# Reading a minibinder's interface with an Acetobacteraceae oxidoreductase

The target, an oxidoreductase from Acetobacteraceae or possibly one domain of it: MKRLELGGRSVATPATVEAVPFAELETMPGARGVILSPEIDFPQIAPFLDRLDLVVVIFPLFRDGRGFTQARAVREYGKFGGEIRASGHVLPDQANYLRRCGVDAVMLPDEADEAPWRRELARFHTAYQPSVLDGPLGALRRKIG

The starting minibinder, 89 residues long: MSDREILELIIEALEERLKEIERRAKELGIEGDEDFKEVKRMFKRQKNFLVEVLEEEGKLNPESKELIMLSVSILEDLERIIKKFEENQ

The predicted pose of the binder on its target:
Amino acid sequence: MKRLELGGRSVATPATVEAVPFAELETMPGARGVILSPEIDFPQIAPFLDRLDLVVVIFPLFRDGRGFTQARAVREYGKFGGEIRASGHVLPDQANYLRRCGVDAVMLPDEADEAPWRRELARFHTAYQPSVLDGPLGALRRKIG
Amino acid sequence: MSDREILELIIEALEERLKEIERRAKELGIEGDEDFKEVKRMFKRQKNFLVEVLEEEGKLNPESKELIMLSVSILEDLERIIKKFEENQ
């Protein structure tokens, strides 16, 4: 797996931070990363966010969009300042929407072609002032709304 | 009312809301805005998934309810884009 940044935030979790499944979080008090399967809702993860540097949302199927909702809730309601990663069945044409939900990076197969992702991301930076969406003001507007 | 009938009404309501958003976007001249187009594409994808659920089982369960909630959230994002341009009028 390789990490591709979606841009907007200068957040990089050290490679030594491992994400553990949510179910193991209480038994692993040193863990600083969590993997959220789609059924884990925000109230369940909220108490743990202060100790975490990394949240991974999972897309097990293209039709399963719960990871968008989880990411938005973690970022906006949880005020999470760490890294949010998306893994699983994601496509380059979702890059802008993942970023809008507060996702910082996607995990791709090592052999995946990054060019379609980079083309999609380049298009949106020229269309918007980055400080509105990628800065504190953009995040604040989502929290209000 | 059956789950299928409820899903049909929800899909119809989502489509009507999109039509209104598209009308406002046309009035503002922003139908070609890249963010508007991309978020609208995301909505159409999610609505198509709801249509698939209707055609398959047609059940209101936690999974289909999350698809509905995501579709609503995407429409709200479209409305935020519209509002941003309206405030600049």
């Amino acid at each position: 797996m390789k990490r591709l940044e979606l841009g907007g935030r200068s957040v990089a979790t050290p490679a030594t931070v491992e994400a553990v499944p949510f179910a193991e979080l209480e038994t692993m008090p040193g863990a600083r990363g969590v993997i959220l399967s789609p059924e884990i809702d925000f109230p369940q993860i909220a108490p743990f966010l202060d100790r975490l540097d990394l949240v991974v949302v999972i897309f097990p199927l293209f039709r399963d969009g719960r990871g968008f909702t989880q990411a938005r809730a973690v970022r906006e309601y949880g005020k999470f300042g760490g890294e949010i990663r998306a893994s699983g069945h994601v496509l380059p044409d979702q890059a802008n929407y993942l970023r809008r939900c507060g996702v910082d990076a996607v995990m791709l197969p090592d052999e995946a072609d990054e060019a379609p992702w980079r083309r999609e991301l380049a298009r949106f930076h020229t269309a918007y002032q980055p400080s509105v969406l990628d800065g504190p003001l953009g995040a604040l507007r989502r929290k209000i709304g | 009312m059956s789950d299928r009938e409820i899903l049909e009404l929800i899909i119809e309501a989502l489509e009507e809301r999109l039509k209104e958003i598209e009308r406002r976007a046309k009035e503002l001249g922003i139908e070609g805005d890249e963010d508007f187009k991309e978020v609208k594409r995301m909505f159409k994808r999610q609505k198509n998934f709801l249509v698939e659920v209707l055609e398959e089982e047609g059940k209101l369960n936690p999974e289909s309810k999350e698809l509905i909630m995501l579709s609503v959230s995407i429409l709200e994002d479209l409305e935020r884009i519209i509002k941003k341009f309206e405030e600049n009028q």

Binder helices 2 and 3 lie across the target's aromatic F62, F68 and Y97. Around these, the target presents positive R63, R66, R72 and R100, and negative D93 and E120. All structures and binding effects here are model predictions, so experiments might show something different.

Each mutant is built from and compared with the baseline, the best design so far. Substitutions are always in the binder.

## 1. D35E, M42F and F49A

Q: In helix 2, D35 forms a salt bridge with target R100, M42 rests on target F68 and Y97, and F49 on target F62 and R63. Is predicted binding worse or better with D35E, M42F and F49A?

A: Worse. The binder shifts. E35 keeps its bridge and reaches target F124, and F42 adds target Q94, but A49 loses target F62. Losing that aromatic contact may outweigh the gains.

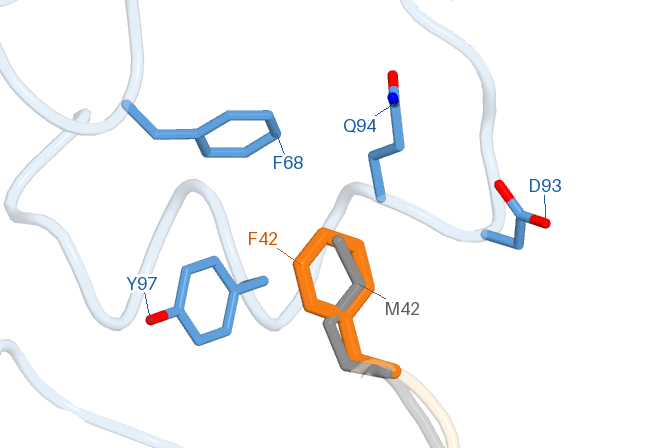
M42F near target F68, Q94 and Y97, with the old binder laid onto the new pose; the old side chain is gray, the new one orange and target residues blue. These views use one predicted model apiece and draw its polar contacts as dashes; the discussion ignores those that don't recur across predictions.

## 2. E34V, M42W and K84W

Q: E34 in helix 2 touches target A127, M42 meets target F68 and Y97, and K84 in helix 3 has no stable partner. Do E34V, M42W and K84W weaken or strengthen the modelled association?

A: They weaken it greatly, and the binder cannot be placed reliably. Tryptophan may be too bulky at 42, though any of the substitutions could be responsible.

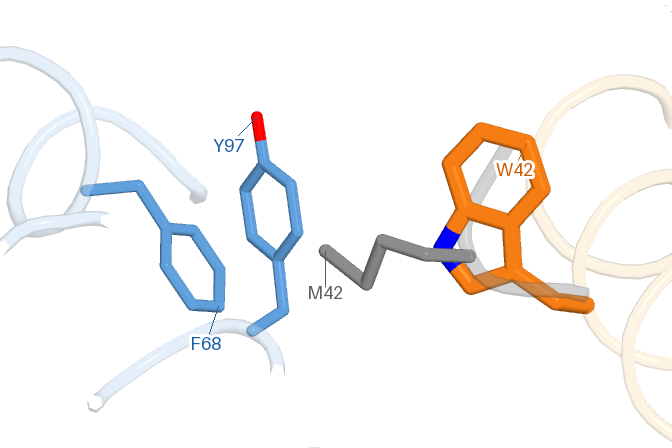
M42W, laid onto the earlier pose, beside target F68 and Y97.

## 3. D35E and M42F

Q: Again, D35 pairs with target R100 and M42 lies against target F68 and Y97. With only D35E and M42F, do we expect a stronger binder than the baseline, or a weaker one?

A: Neither; predicted binding is about equal, and the baseline stays. E35 retains its bridge, while F42 keeps both aromatic partners and adds target Q94. Mutant 1 differs only by F49A, which points to that substitution as its liability.

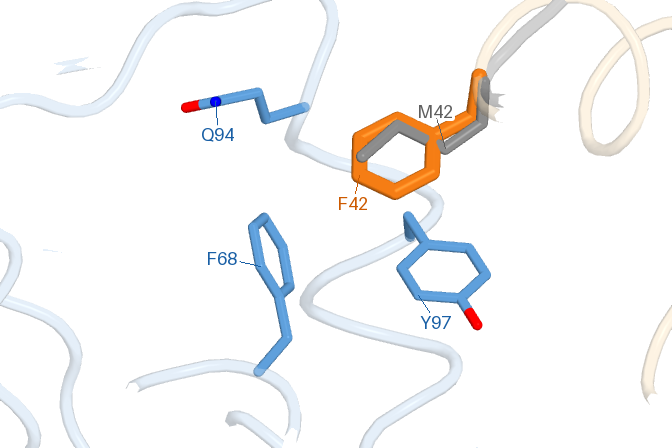
M42F with target F68, Q94 and Y97, the old binder laid onto the new pose.

## 4. E38D and M42F

Q: E38 in helix 2 sits near target E120, another negative charge, and M42 contacts target F68 and Y97. Do E38D and M42F damage the interface?

A: No, predicted binding benefits, and both enter the baseline. F42 keeps the aromatic contacts, while D38 and binder D35 gain hydrogen bonds to target N96. The shorter acid may fit better, although it remains near E120. Neither substitution is tested alone, so the credit goes to the pair.

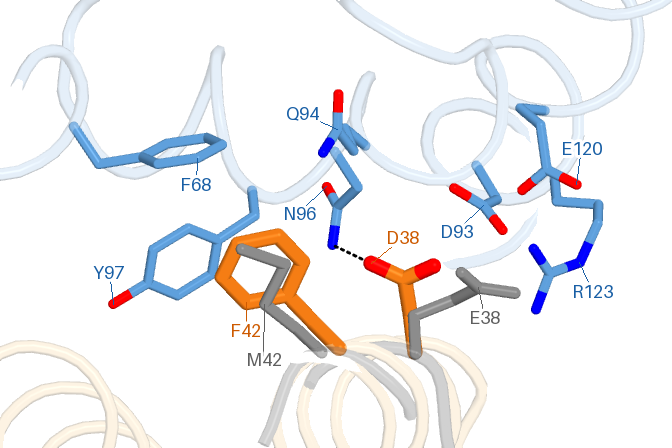
E38D and M42F among target F68, N96, Y97 and E120.

## 5. E52D, L67A and D77Y

Q: E52 in helix 2 pairs with target R63, which L67 touches from helix 3. Further along helix 3, D77 bridges to target R72, hydrogen-bonds to target Y97 and touches target R100. Should we prioritize a mutant with E52D, L67A and D77Y?

A: No; predicted binding falls steeply. No dependable pose emerges. Removing an acid beside arginines could hurt, as could shortening the side chains around target R63.

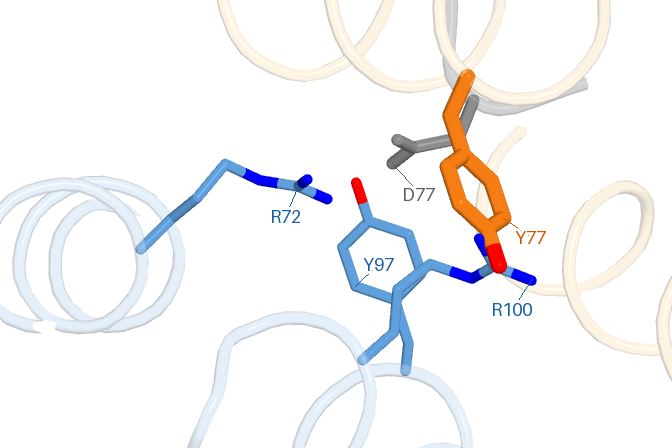
D77Y, laid onto the earlier pose, with target R72, Y97 and R100.

## 6. L67A

Q: L67 leans against target R63. What is the predicted effect of L67A alone?

A: Negative, and strongly so. A67 makes no lasting contact, binder E56 and E63 lose their salt bridges to target R63, and binder F49 leaves target F62. The leucine plausibly helps position the arginine for its other partners.

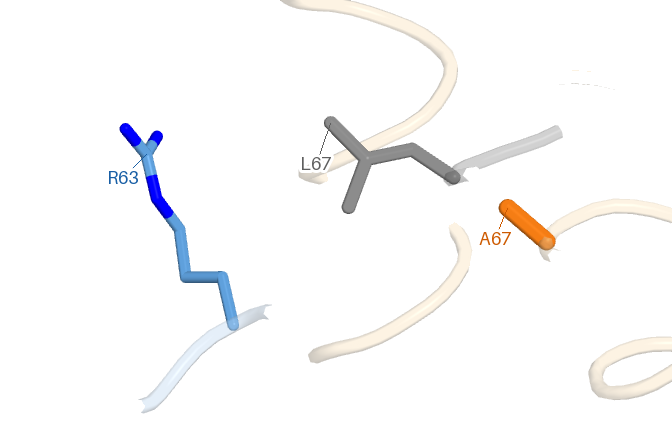
L67A beside target R63.

## 7. P62E

Q: P62, early in helix 3, has no consistent contact with the target. Is computed binding worse or better with P62E?

A: Better, and P62E joins the baseline. The glutamate forms a salt bridge with target R66. That charge pairing is the likely reason, though replacing proline may also affect the helix.

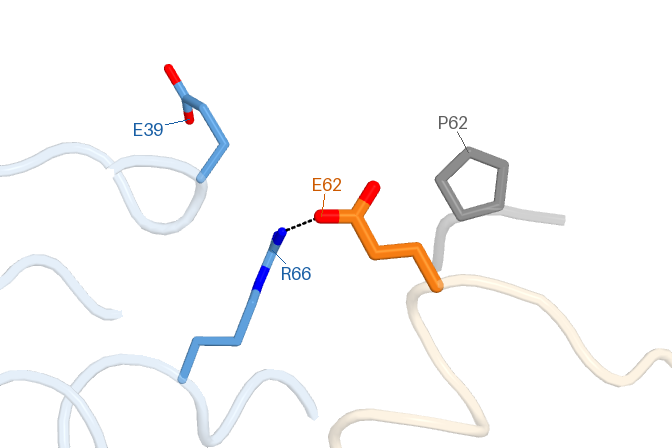
P62E with target E39 and R66.

## 8. D35M and E52Q

Q: D35 now engages target N96, R100 and Y128, while E52 pairs with target R63. Do D35M and E52Q weaken or strengthen the predicted association?

A: They weaken it severely, leaving the binder's position uncertain. Each removes a negative charge facing an arginine, which probably matters, but their effects cannot be separated.

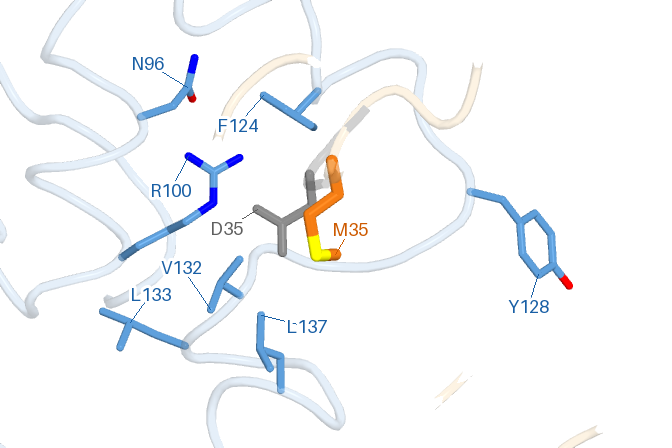
D35M among target N96, R100, F124 and Y128.

## 9. V53I and K65I

Q: V53 in helix 2 just grazes target R63, and K65 in helix 3 has no regular partner. Are V53I and K65I expected to give a stronger binder or a weaker one?

A: Neither; the prediction is about level, and they are not kept. I53 settles against target R63 as binder L67 loses that contact, while I65 stays unengaged. One nonpolar support may simply replace another.

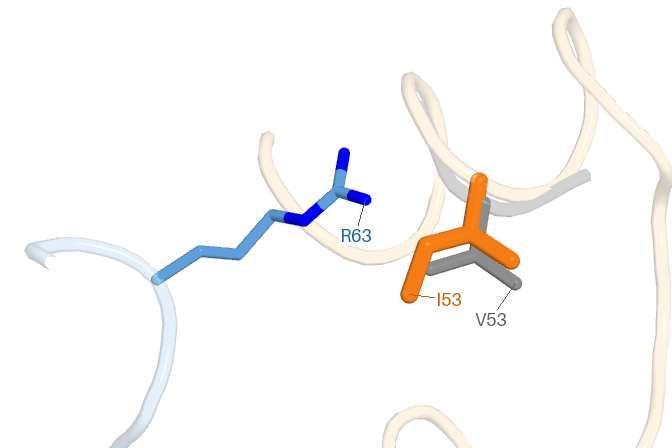
V53I next to target R63.

## 10. E34L and E56Y

Q: At one end of helix 2, E34 bridges to target R123 and contacts target F124 and Y128. At the other, E56 bridges to target R63. Do E34L and E56Y damage the interface?

A: Yes, predicted binding suffers badly. The binder moves, L34 only brushes R123, and Y56 lies against R63 without a charge to offer. New salt bridges elsewhere apparently cannot make up for those lost.

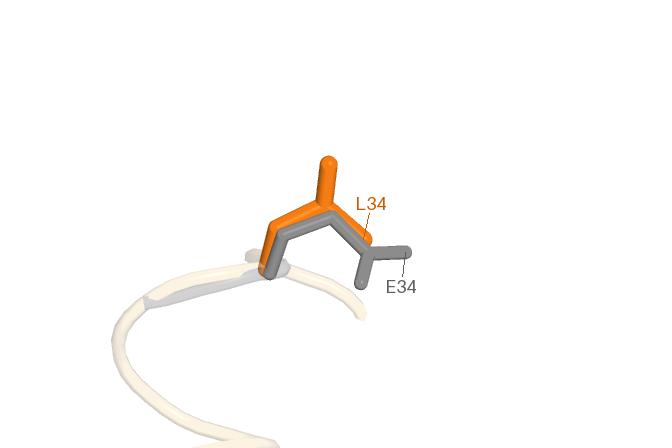
E34L, with the old binder laid onto the new pose and no target residue near enough to draw.

## 11. F49N and E56D

Q: F49 covers target F62 and R63, and E56 pairs with that same arginine. Should F49N with E56D be a priority to make?

A: No; computed binding drops sharply. D56 preserves the bridge, but N49 loses F62, and binder D35 and D38 lose their hydrogen bonds to target N96. A small polar amide is probably a poor replacement for the ring, though E56D may contribute.

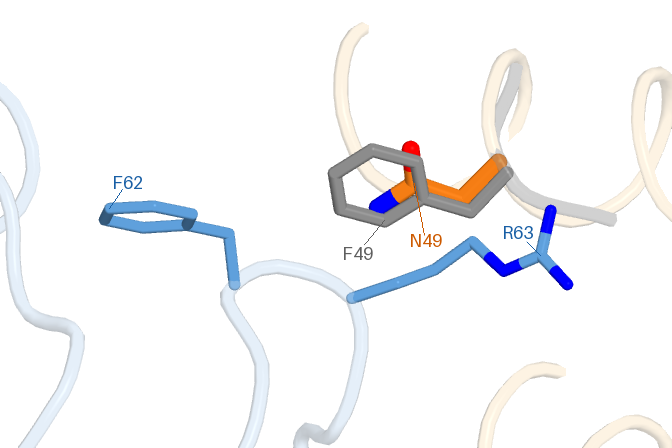
F49N with target F62 and R63.

## 12. F42Y, E62S and L67W

Q: F42 sits against target F68 and Y97, binder E62 pairs with target R66, and L67 supports target R63. How do F42Y, E62S and L67W affect predicted binding?

A: Negatively, by a wide margin. Without a trustworthy pose, the reasons are guesses: a hydroxyl buried at 42, a charge missing at 62, or crowding at 67.

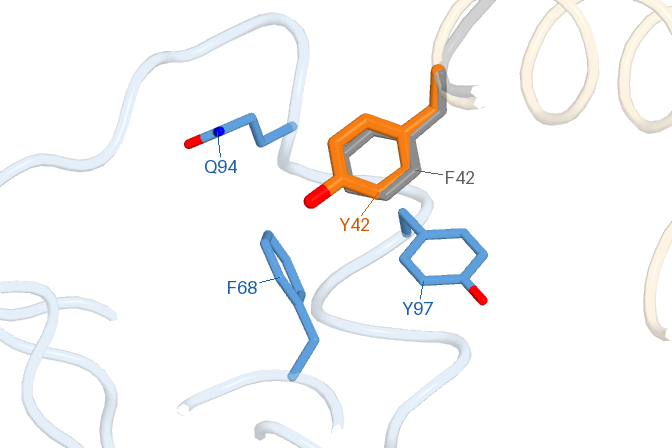
F42Y, laid onto the earlier pose, near target F68, Q94 and Y97.

## 13. D38G, V39R and D77R

Q: D38 contacts target N96 and F124, its neighbour V39 skims target Y97 and R100, and D77 engages target R72, Y97 and R100. Is modelled binding worse or better with D38G, V39R and D77R?

A: Far worse, with no convincing placement. The new arginines probably repel the target's own, and glycine may destabilize helix 2.

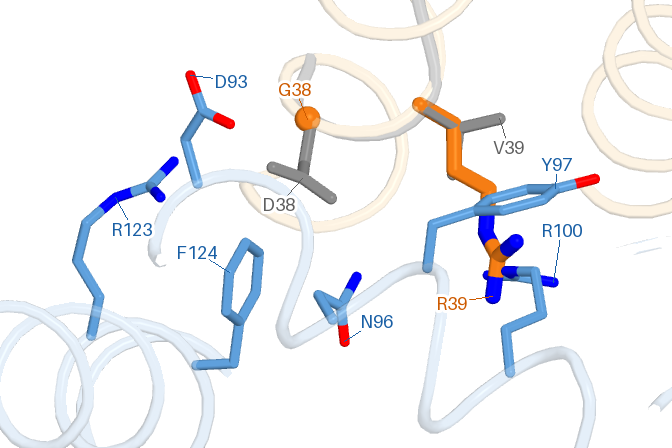
D38G and V39R, laid onto the earlier pose, among target N96, Y97, R100 and F124.

## 14. R41N and K84Y

Q: R41 in helix 2 forms a salt bridge and a backbone hydrogen bond with target D93, though it lies near positive target R123. K84 has no settled partner. Do R41N and K84Y weaken or strengthen the computed association?

A: They weaken it greatly. Neither new residue holds a contact, and binder D38 loses target F124. Losing the arginine's reach and charge seems the likelier cause, but it is not isolated.

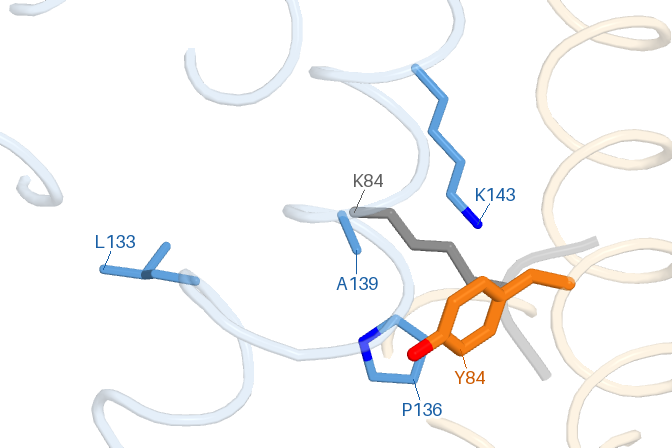
K84Y with target L133, P136, A139 and K143.

## 15. F49L

Q: The F49 ring rests on target F62 and R63. Is F49L predicted to be a stronger binder than the baseline, or a weaker one?

A: A much weaker one. L49 touches R63 but misses F62, and binder L67 loses its contact with R63. Alanine and asparagine also miss F62, suggesting that this position needs the ring's size and flat face as well as its nonpolar character.

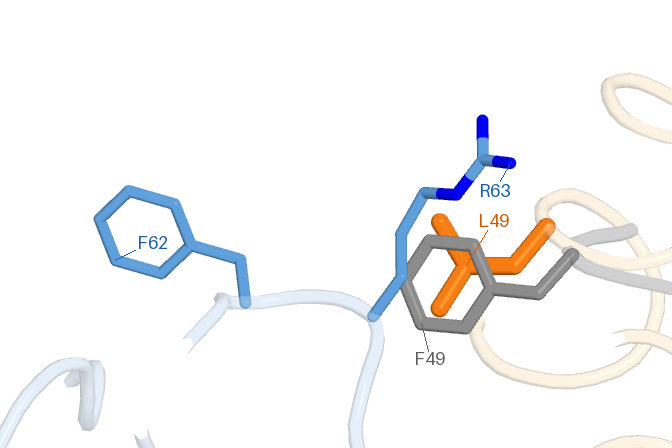
F49L beside target F62 and R63.

## 16. D33F, D35I and F42L

Q: Loop residue D33 lightly touches target Y128, D35 engages target N96, R100 and Y128, and F42 meets target F68 and Y97. Do D33F, D35I and F42L damage the interface?

A: Yes, binding is expected to suffer heavily, and no reliable arrangement emerges. As in mutant 8, the acid facing R100 is gone, a plausible cause that remains entangled with the other substitutions.

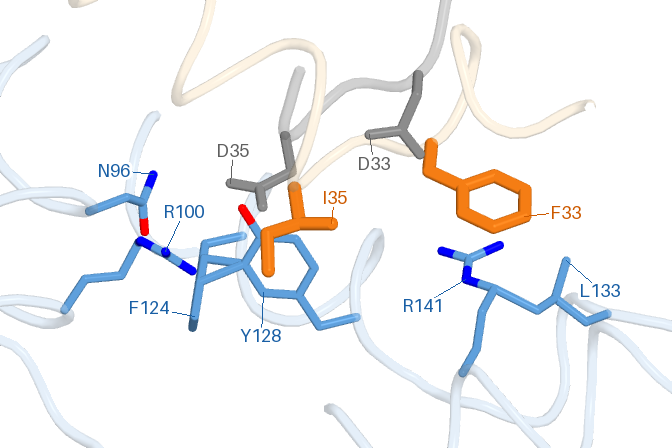
D35I and D33F among target N96, R100, F124 and Y128.

## 17. D3E, D35E and I74V

Q: D3 in helix 1 has no persistent target contact, D35 engages target N96, R100 and Y128, and I74 in helix 3 rests on target Y97. Should we prioritize D3E, D35E and I74V?

A: Yes; predicted binding rises, and all three enter the baseline. E35 keeps the R100 bridge and meets target F124, while V74 stays on Y97. The pose shifts: the hydrogen bonds to N96 go, and target R123 gains a salt bridge from binder D38 and a backbone hydrogen bond with binder E34. This rearrangement may explain the gain, but no single substitution can claim it.

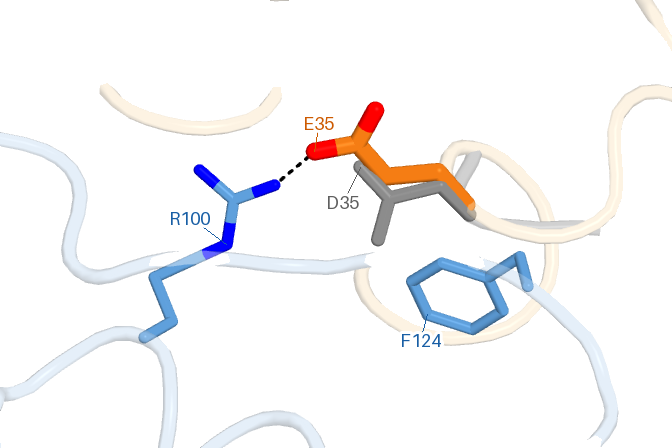
D35E with target R100 and F124, the old binder laid onto the new pose.

## What this target wants

The best design is mutant 17, carrying D3E, D35E, E38D, M42F, P62E and I74V. It is predicted to bind far better than the start, with a confidently modelled interface.

Its sequence: MSEREILELIIEALEERLKEIERRAKELGIEGDEEFKDVKRFFKRQKNFLVEVLEEEGKLNEESKELIMLSVSVLEDLERIIKKFEENQ

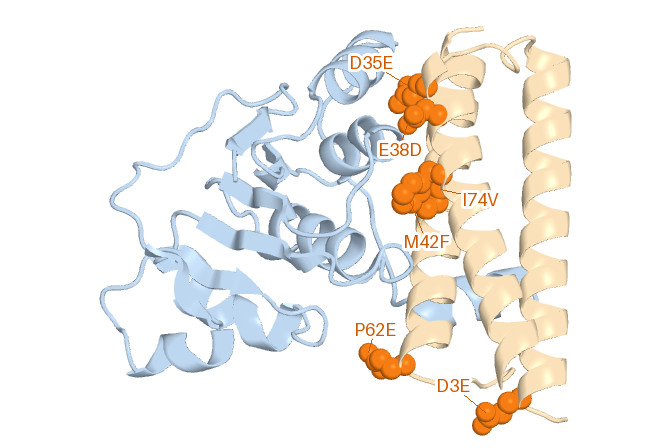
The final complex, with the target pale blue, the binder pale orange and side chains that differ from the start as orange spheres.

The predictions favor nonpolar contacts ringed by acids. The clearest evidence, from single substitutions, supports phenylalanine at binder position 49, against target F62 and R63, and leucine at 67, beside R63. Binder F42, L70 and V74 cover target F68 and Y97, although their individual contributions are untested.

Around this center, the favored binder offers acids to the target's arginines: positions 34 and 38 to R123, 35 to R100, 77 to R72 and R100, and 52, 56 and 63 to R63. Either aspartate or glutamate serves at 35. Glutamate at 62 also improves predicted binding, though its bridge to target R66 is not among the final contacts. Where the target is acidic, the pattern reverses, with binder R41 and R45 meeting target E120 and D93.

The predictions argue against smaller side chains at 49 and 67. More tentatively, because these substitutions come in groups, they argue against neutralizing or reversing the paired charges, and against tryptophan, tyrosine or leucine at 42.